# Nanobody mutations against archaeal S-adenosylmethionine decarboxylase

The target is an archaeal S-adenosylmethionine decarboxylase.

Target sequence: MYFQTVILYCQVNEIPTPQEAESLLLQISERLSLIAIAPPEVFIYPHPERAYLIILPIGQSHLSFETWPETRTIRILIDSCKEIDVSILKEEIVKYFSTQTLKIEEMVTRWP

Starting nanobody, numbered sequentially rather than by an antibody scheme: EVQLVESGGGLVQAGGSLRLSCVASGIIISRNIMAWYRQPPGNERDWVATIQGDDFLLADSVKGRFTVSRDNAKNTLYLQMNSLEPEDTATYYCWDITNRIWGQGTLVTVSS

Predicted complex (target, then binder):
């Protein structure tokens, strides 16, 4: 069985609102042909900076969006049983944030 | 004012067919991620199908029997249900995932 995890770290000038991040996640899922099965859910961490987590369930997998306001960092995680075109993810993030500071880590495994 | 109104439910014998409709007003369904959920009696709502752009996904339990589609001119989402089984008995809900809006539901009862 095929499994792929992609993690993108990005430093941004301004952390998006949860509403903006929800819209971005839905846009990313559409571009990657990852079909949403429920709306994104937002969880605000009990922290003065009001960092948040958004989880978007897709068919048999999920996406998440996390923020670290103190370092202006976002992290996007995509877990998928289908191959993900990482170049599309990068394109969306670079365009949205106009950023040059990002890192992508990718793990592919087959089980069993 | 946004409304989703389901129709087409009813009593049907096992092996039969029904087509459910969800008429939308106040939104344009072709621009949104639209889904069908169902709630069997005494159970939680289960995801059935999503249509997202030109893509769709069906739950494994209904693959080969159900089809999701939409008619953009009528602003209407459809669920075609064939080869119905008693386990398909449920209230079926139309859901606009993008706007987080549910319809009122339509009851489908499949008798053996």
């Amino acid at each position: 069985m095929y499994f792929q995890t992609v993690i993108l770290y990005c430093q941004v000038n301004e952390i998006p609102t949860p509403q903006e991040a929800e819209s971005l996640l839905l846009q990313i899922s559409e571009r990657l042909s990852l079909i949403a099965i429920a709306p994104p859910e937002v969880f605000i961490y009990p922290h003065p900076e009001r960092a948040y987590l958004i989880i978007l369930p897709i068919g048999q997998s999920h996406l998440s969006f996390e923020t670290w306001p103190e370092t202006r960092t976002i992290r996007i995680l995509i877990d998928s049983c289908k191959e993900i075109d990482v170049s599309i993810l990068k394109e969306e993030i670079v365009k949205y944030f106009s950023t040059q500071t990002l890192k992508i880590e990718e793990m592919v495994t087959r089980w069993p | 004012e946004v409304q989703l109104v389901e129709s087409g439910g009813g009593l049907v014998q096992a092996g039969g067919s029904l087509r459910l409709s969800c008429v939308a007003s106040g939104i344009i369904i072709s621009r949104n991620i639209m889904a069908w959920y169902r709630q069997p009696p005494g159970n939680e709502r289960d995801w059935v199908a999503t249509i997202q752009g030109d893509d769709f996904l069906l739950a494994d339990s209904v693959k080969g029997r159900f089809t999701v589609s939409r008619d953009n001119a009528k602003n209407t989402l459809y669920l075609q249900m064939n080869s119905l089984e008693p386990e398909d008995t449920a209230t079926y809900y139309c859901w606009d995932i993008t706007n987080r809006i549910w319809g009122q539901g339509t009851l489908v009862t499949v008798s053996s």

All structures and binding outcomes here are computed predictions, and none comes from an experiment.

## Round 1: Phe56 to Thr

Changing the binder's Phe56 to Thr is predicted to leave binding about as strong as before. This CDR2 phenylalanine has no steady contact with the target, and threonine only grazes the target's Ile35, so there seems little to lose or gain. The starting design stays.

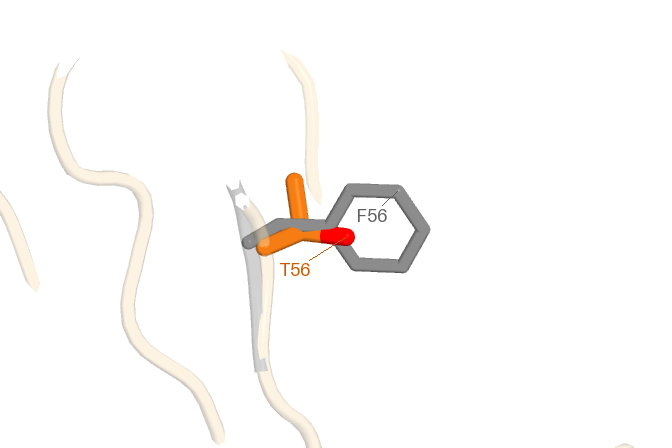
Phe56 to Thr, with the old side chain gray and the new one orange; target residues, blue in close-ups, are too distant to appear here. These views use one predicted model apiece and draw its polar contacts as dashes; some don't hold up in repeat predictions, and the text doesn't count them.

## Round 2: Arg100 to Tyr

The computed effect of Arg100 to Tyr is weaker binding. In CDR3, Arg100 forms a salt bridge with the target's helical Glu22, lies against its loop residues Pro39 and Pro40, and hydrogen-bonds to the Pro40 backbone. The variant cannot be placed reliably on the target, plausibly because tyrosine lacks the positive charge. Arginine stays.

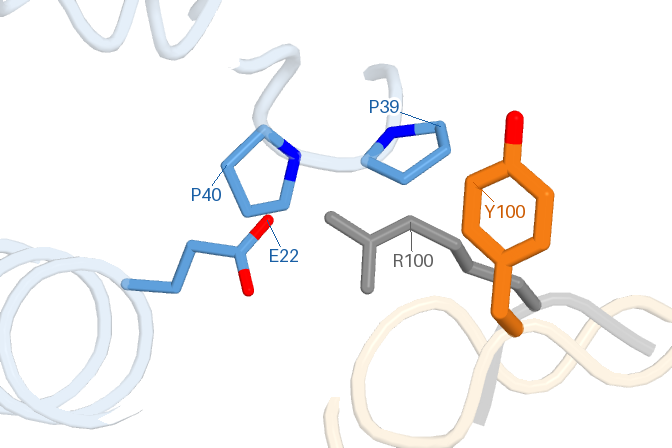
Arg100 to Tyr, beside target residues Glu22, Pro39 and Pro40.

## Round 3: Gln52 to Val, Leu57 to Ile, Ile97 to Leu, Arg100 to Phe

With these four mutations, the binder is expected to hold the target more loosely. In CDR2, Gln52 hydrogen-bonds to the backbone of target Leu34 and Ala36, and both it and Leu57 touch Ile35. Ile97 in CDR3 covers target Ile37 through Pro39. Valine and phenylalanine remove polar groups, while the other swaps alter hydrophobic shape. No dependable complex emerges, no single cause can be isolated, and the set is dropped.

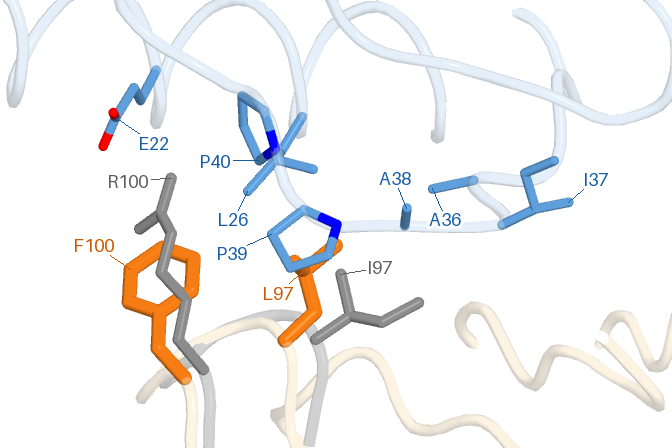
Arg100 to Phe and Ile97 to Leu, overlaid on the earlier pose near target Glu22, Leu26 and Ala36 through Pro40.

## Round 4: Ile33 to Pro, Asp55 to Lys, Arg100 to Asn

With this combination, predicted affinity falls. Originally, Ile33 in CDR1 rests against target Ala36, and Asp55 in CDR2 against Ile35. Proline constrains the backbone, lysine reverses a charge, and asparagine is too short and neutral to reproduce the salt bridge to Glu22. The variant's placement is uncertain, and any of these could contribute. None is kept.

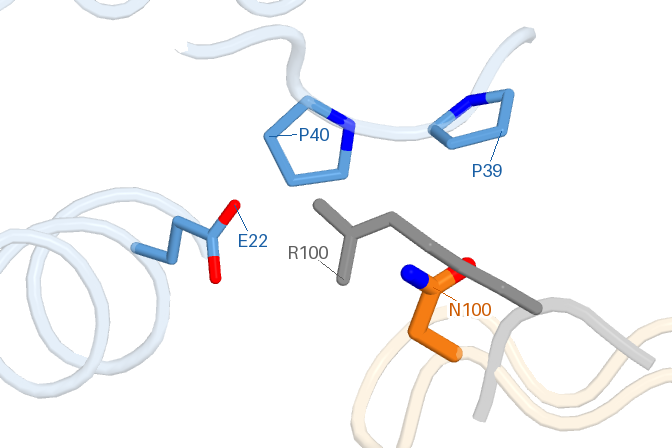
Arg100 to Asn, with target Glu22, Pro39 and Pro40.

## Round 5: Gln52 to Phe, Asp55 to Ser, Trp95 to Ile, Ile97 to Trp

The modelled complex with these mutations is likely looser than that of the best design so far. Trp95 in CDR3 lies against target Ala38 and Pro39, alongside Ile97. The set shrinks positions 55 and 95, enlarges 97 and removes the Gln52 amide that bonds to the target backbone. Lost hydrogen bonds or crowding could be responsible, but there is no trustworthy structure to tell. The starting design remains.

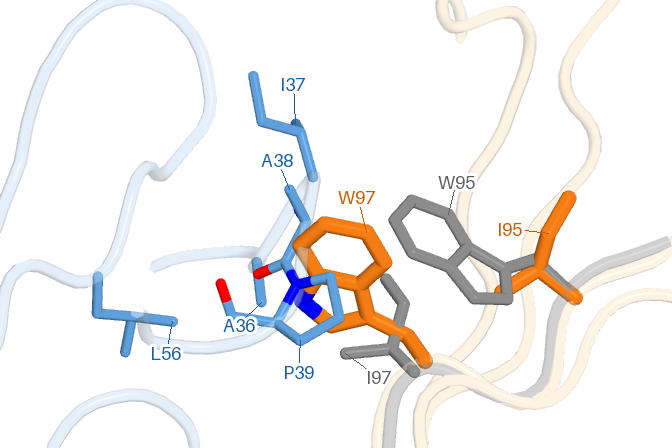
Ile97 to Trp and Trp95 to Ile, overlaid on the earlier pose near target Ala36 through Pro39 and Leu56.

## Round 6: Arg100 to Lys

Arg100 to Lys outperforms the best design so far in predicted binding. Lysine keeps the salt bridge to target Glu22, the contact with Pro39 and Pro40, and the hydrogen bond to the Pro40 backbone. Elsewhere, binder Ile33 reaches target Leu26 and Ile97 reaches Ala36, while Trp95 loses Ala38. The slimmer cation may let the binder settle more snugly. Lys100 is carried forward.

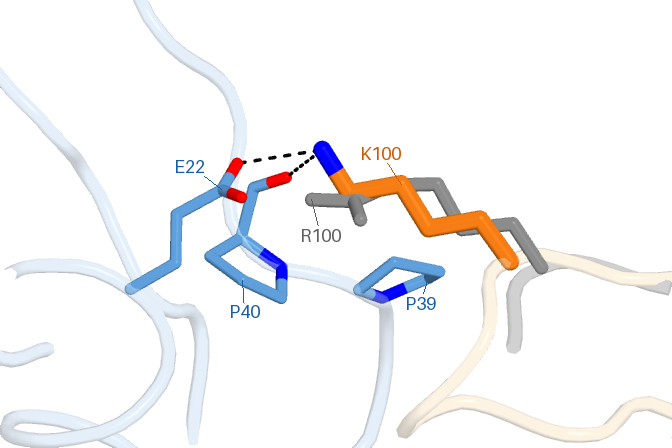
Arg100 to Lys, next to target Glu22, Pro39 and Pro40.

## Round 7: Phe56 to Thr

On the Lys100 background, Phe56 to Thr is predicted to leave the binder about equally potent. Again, a residue with no steady contact gives way to one that only brushes target Ile35. The aromatic ring appears dispensable, but the mutation is not taken up here.

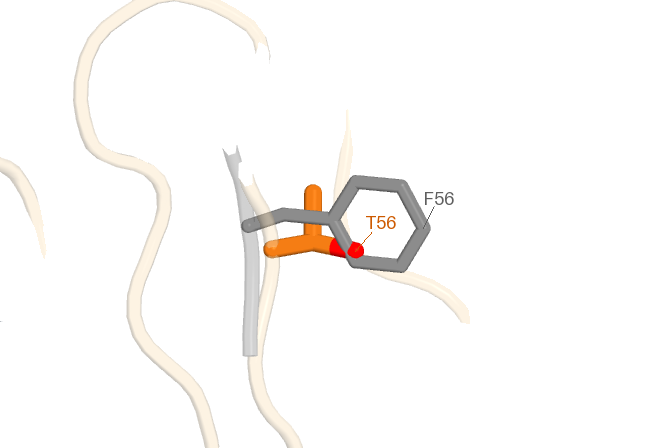
Phe56 to Thr, with no target residue near enough to draw.

## Round 8: Lys100 to Val

The predicted effect of Lys100 to Val is a large loss of binding, and the variant finds no convincing position on the target. Valine is short and nonpolar, so it can neither pair with Glu22 nor offer a side-chain hydrogen bond to Pro40. Together with the tyrosine result, this suggests that position 100 needs a long, positive side chain. Lysine stays.

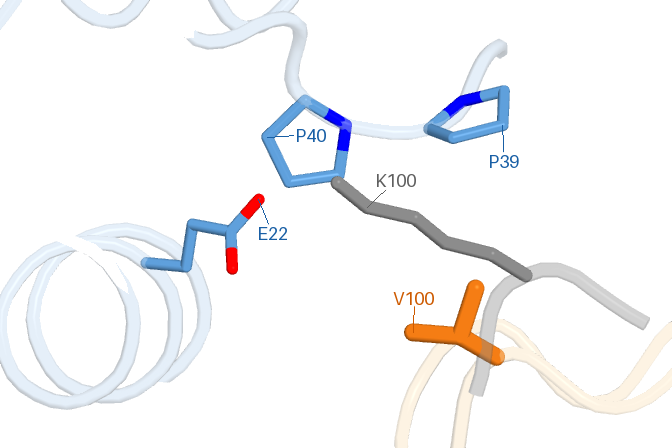
Lys100 to Val, facing target Glu22, Pro39 and Pro40.

## Round 9: Thr50 to Trp, Trp95 to Leu, Ile97 to Trp

Carrying these mutations, the binder is expected to bind far more loosely. Thr50 in CDR2 touches target Ile35 and hydrogen-bonds to the Ala36 backbone, Trp95 meets Pro39, and Ile97 spans Ala36 through Pro39. Two new indole rings may overcrowd this closely fitted loop, although the unresolved binding mode leaves each mutation's share unknown. The set is discarded.

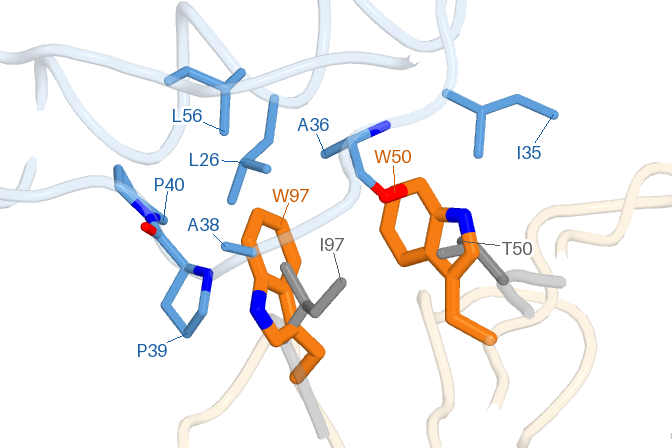
Ile97 to Trp and Thr50 to Trp, near target Leu26, Ile35, Ala36 and Ala38 through Pro40.

## Round 10: Gln52 to Tyr

If Gln52 becomes Tyr, computed affinity drops sharply. In the best design so far, the glutamine touches target Glu30 and Ile35 and hydrogen-bonds to the backbone of Leu34 and Ala36. The variant has no reliable docked structure. A rigid ring probably cannot match the reach and bonding geometry of the flexible amide, so glutamine stays.

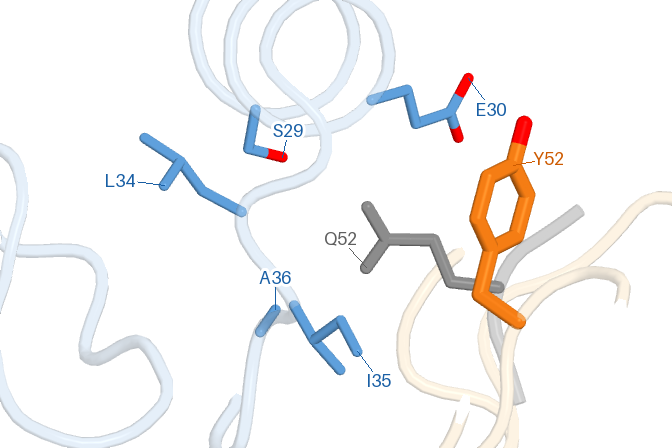
Gln52 to Tyr, among target Ser29, Glu30, Leu34, Ile35 and Ala36.

## Round 11: Ile29 to Val, Asp55 to Lys, Trp95 to Val

The complex bearing these three mutations is predicted to be tighter than that of the best design so far. Position 29 in CDR1 has no steady contact before or after. Lys55 keeps the hydrogen bond that Asp55 makes to target Ser33, and leans on that serine instead of Ile35. Val95 only skims Pro39, where tryptophan made fuller contact.

Binder Ile33 also loses target Leu26, and Gln52 loses both Ile35 and its bond to Leu34. These mostly reduced contacts do not explain the gain, and no one mutation can be credited. All three are carried forward.

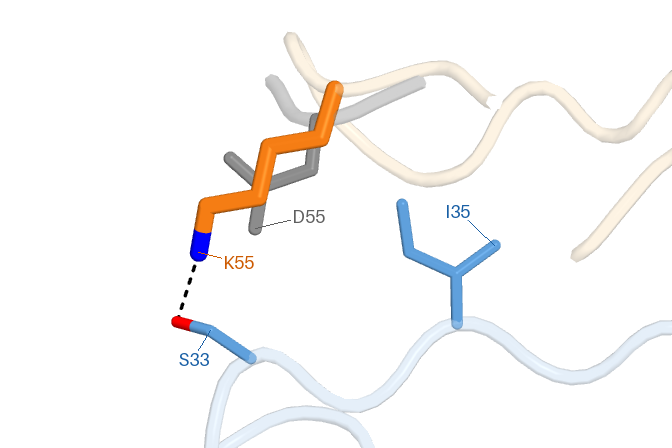
Asp55 to Lys, beside target Ser33 and Ile35.

## Round 12: Thr50 to Gly, Lys55 to Tyr, Leu57 to Ile, Thr98 to Gly

This set falls far behind the best design so far in predicted binding. Glycine removes the Thr50 side chain from target Ile35 and Ala36, and the Thr98 side chain in CDR3 from its faint contact with Leu26. The other mutations reshape the contacts at Ser33 and Ile35. Lost packing and added flexibility are plausible causes, but no clear arrangement emerges. Nothing is kept.

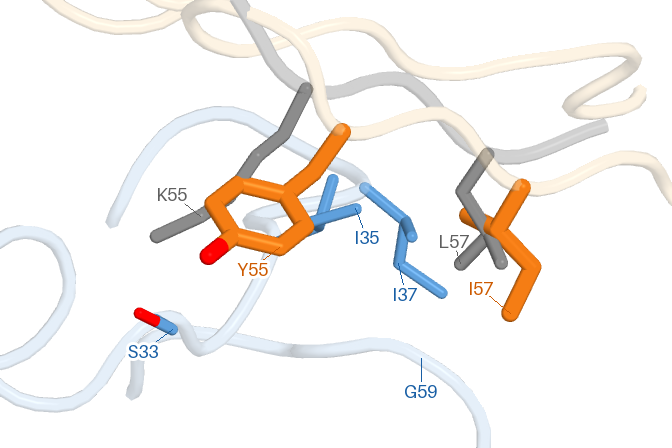
Lys55 to Tyr and Leu57 to Ile, near target Ser33, Ile35, Ile37 and Gly59.

## Round 13: Lys55 to Gly, Leu57 to Ala, Ile97 to Asp, Thr98 to His

These mutations are predicted to make the binder much less potent. They trim the side chains touching target Ser33 and Ile35, put a charge where Ile97 covers the nonpolar Ala36 to Pro39 stretch, and add bulk near Leu26. Burying aspartate would likely be costly, though the variant cannot be positioned with confidence and the effects are inseparable. The set is dropped.

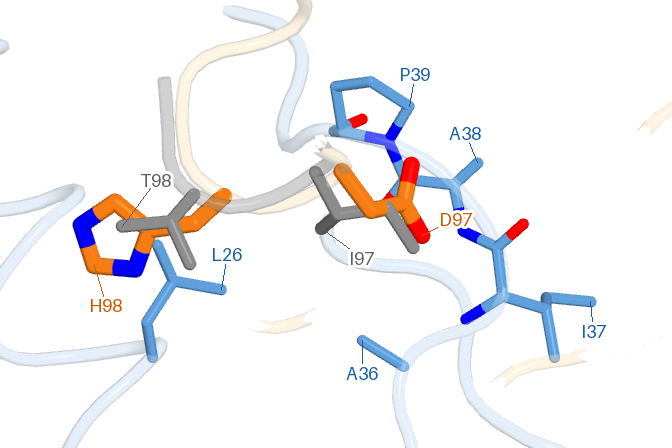
Ile97 to Asp and Thr98 to His, overlaid on the earlier pose near target Leu26 and Ala36 through Pro39.

## Round 14: Asn32 to Val, Ile33 to Ala, Asp54 to Gly, Phe56 to Thr

The computed effect of this group is stronger binding. None of the new CDR1 and CDR2 residues contacts the target steadily. Positions 32 and 54 did not before either, while 33 gives up target Ala36 and 56 its slight touch on Ile35.

The gains appear elsewhere: Thr50 now rests against target Ala36, Gln52 hydrogen-bonds to Ser29, and Thr98 settles onto Leu26. Smaller neighbors may let these residues approach more closely. Phe56 to Thr made little difference alone, which points to the other mutations or their combination. All four are carried forward.

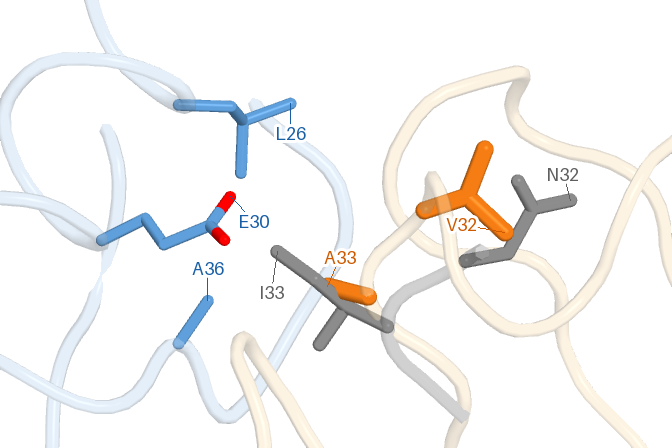
Ile33 to Ala and Asn32 to Val, near target Leu26, Glu30 and Ala36.

## Round 15: Gly53 to Asn

With Gly53 changed to Asn, the binder is expected to bind more loosely. This CDR2 glycine hardly reaches target Glu30, whereas asparagine touches it and forms a hydrogen bond. However, binder Thr50 loses its packing against Ala36. A side chain here may push CDR2 out of position, costing more than the new bond provides. Glycine stays.

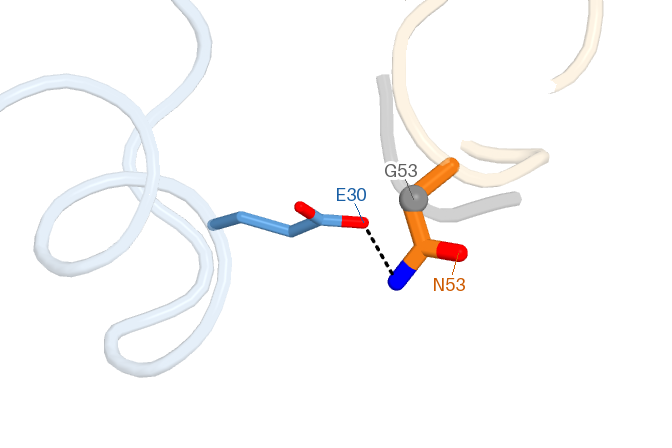
Gly53 to Asn, beside target Glu30.

## Round 16: Gly53 to Asp, Lys55 to Gln, Ile97 to Val, Lys100 to Leu

Under these mutations, predicted affinity falls steeply, with no credible binding geometry. Aspartate brings negative charge near target Glu30, glutamine replaces the partner of Ser33, valine shortens the cover over Ala36 through Pro39, and leucine cannot form the Glu22 salt bridge. That last loss echoes round 8, but the others may contribute. The set is discarded.

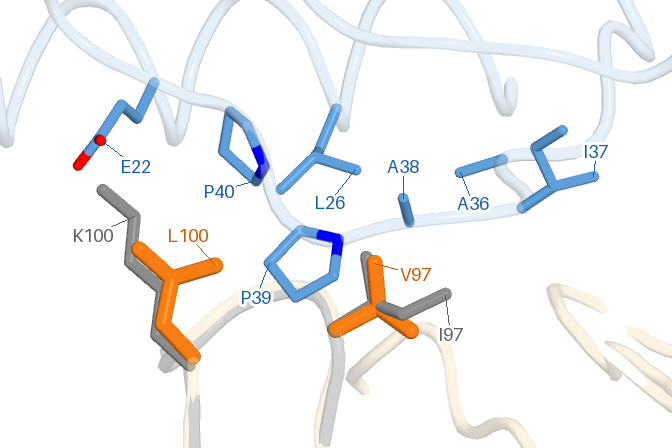
Ile97 to Val and Lys100 to Leu, overlaid on the earlier pose near target Glu22, Leu26 and Ala36 through Pro40.

## Round 17: Gly53 to Ser, Leu57 to Phe, Thr98 to Ser

The modelled complex with these mutations is likely far looser than that of the best design so far. They add a side chain near target Glu30, put a ring where Leu57 meets Ile35, and remove a methyl group from the residue against Leu26. Each could disturb a close fit, but the predicted structure is too uncertain to say which does. None is kept.

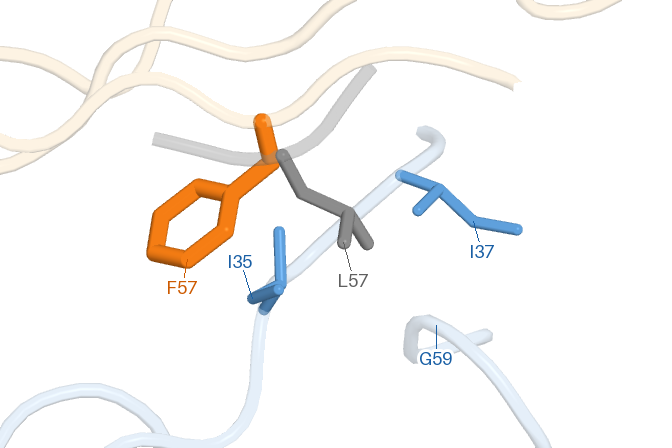
Leu57 to Phe, near target Ile35, Ile37 and Gly59.

## Round 18: Gln52 to Asn, Thr98 to Asp, Lys100 to Pro

This trio underperforms the best design so far by a wide margin in predicted binding. Gln52 now hydrogen-bonds to target Ser29 and the backbone of Leu26 and Ala36, a span that asparagine may be too short to cover. Aspartate puts charge against Leu26, and proline removes the partner of Glu22. With no settled placement, the cause stays unassigned, and the set is dropped.

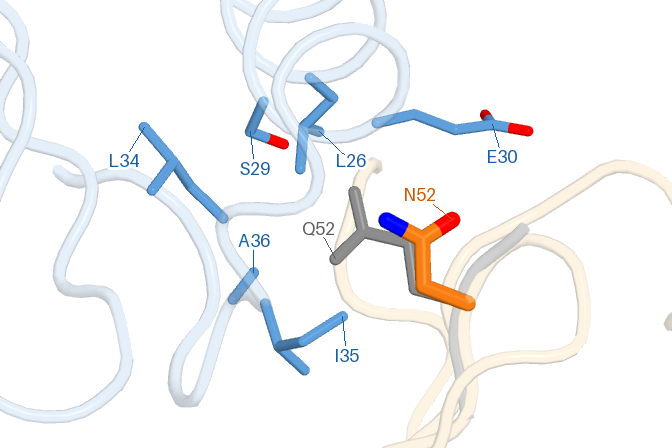
Gln52 to Asn, overlaid on the earlier pose near target Leu26, Ser29, Glu30 and Leu34 through Ala36.

## The final design and what the target favors

The best design overall comes from round 14 and includes the mutations of rounds 6 and 11. It is predicted to bind far better than the start, with moderate confidence in the interface.

Final sequence: EVQLVESGGGLVQAGGSLRLSCVASGIIVSRVAMAWYRQPPGNERDWVATIQGGKTLLADSVKGRFTVSRDNAKNTLYLQMNSLEPEDTATYYCVDITNKIWGQGTLVTVSS

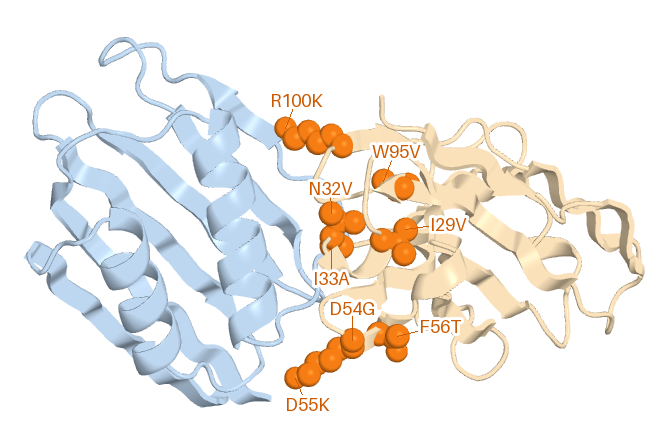
The final complex, with the target pale blue, the binder pale orange and side chains that differ from the start as orange spheres.

The predictions favor a binder that covers the target's Ser33 to Pro40 loop and the neighboring helix. The clearest preferences, backed by single mutations, are a long cation at binder position 100 for target Glu22, with lysine ahead of arginine; glutamine over tyrosine at 52, bonding to both helix and loop; and glycine over asparagine at 53.

The nonpolar part of the loop is met by the binder's Thr50, Leu57, Ile97 and framework Trp47, while Thr50 and framework Tyr37 hydrogen-bond to its backbone. Binder Thr98 covers target Leu26, and Lys55 bonds to Ser33. These choices are less certain, since the framework residues are never varied and the rest change only in groups. Smaller residues at 33, 54, 56 and 95 are tolerated.

The predictions argue against a neutral residue at 100, an aromatic ring at 52, and extra contacts that come at the expense of packing against the loop. More tentatively, they disfavor bulky rings at 50, 57 and 97, and negative charge at 97 or 98.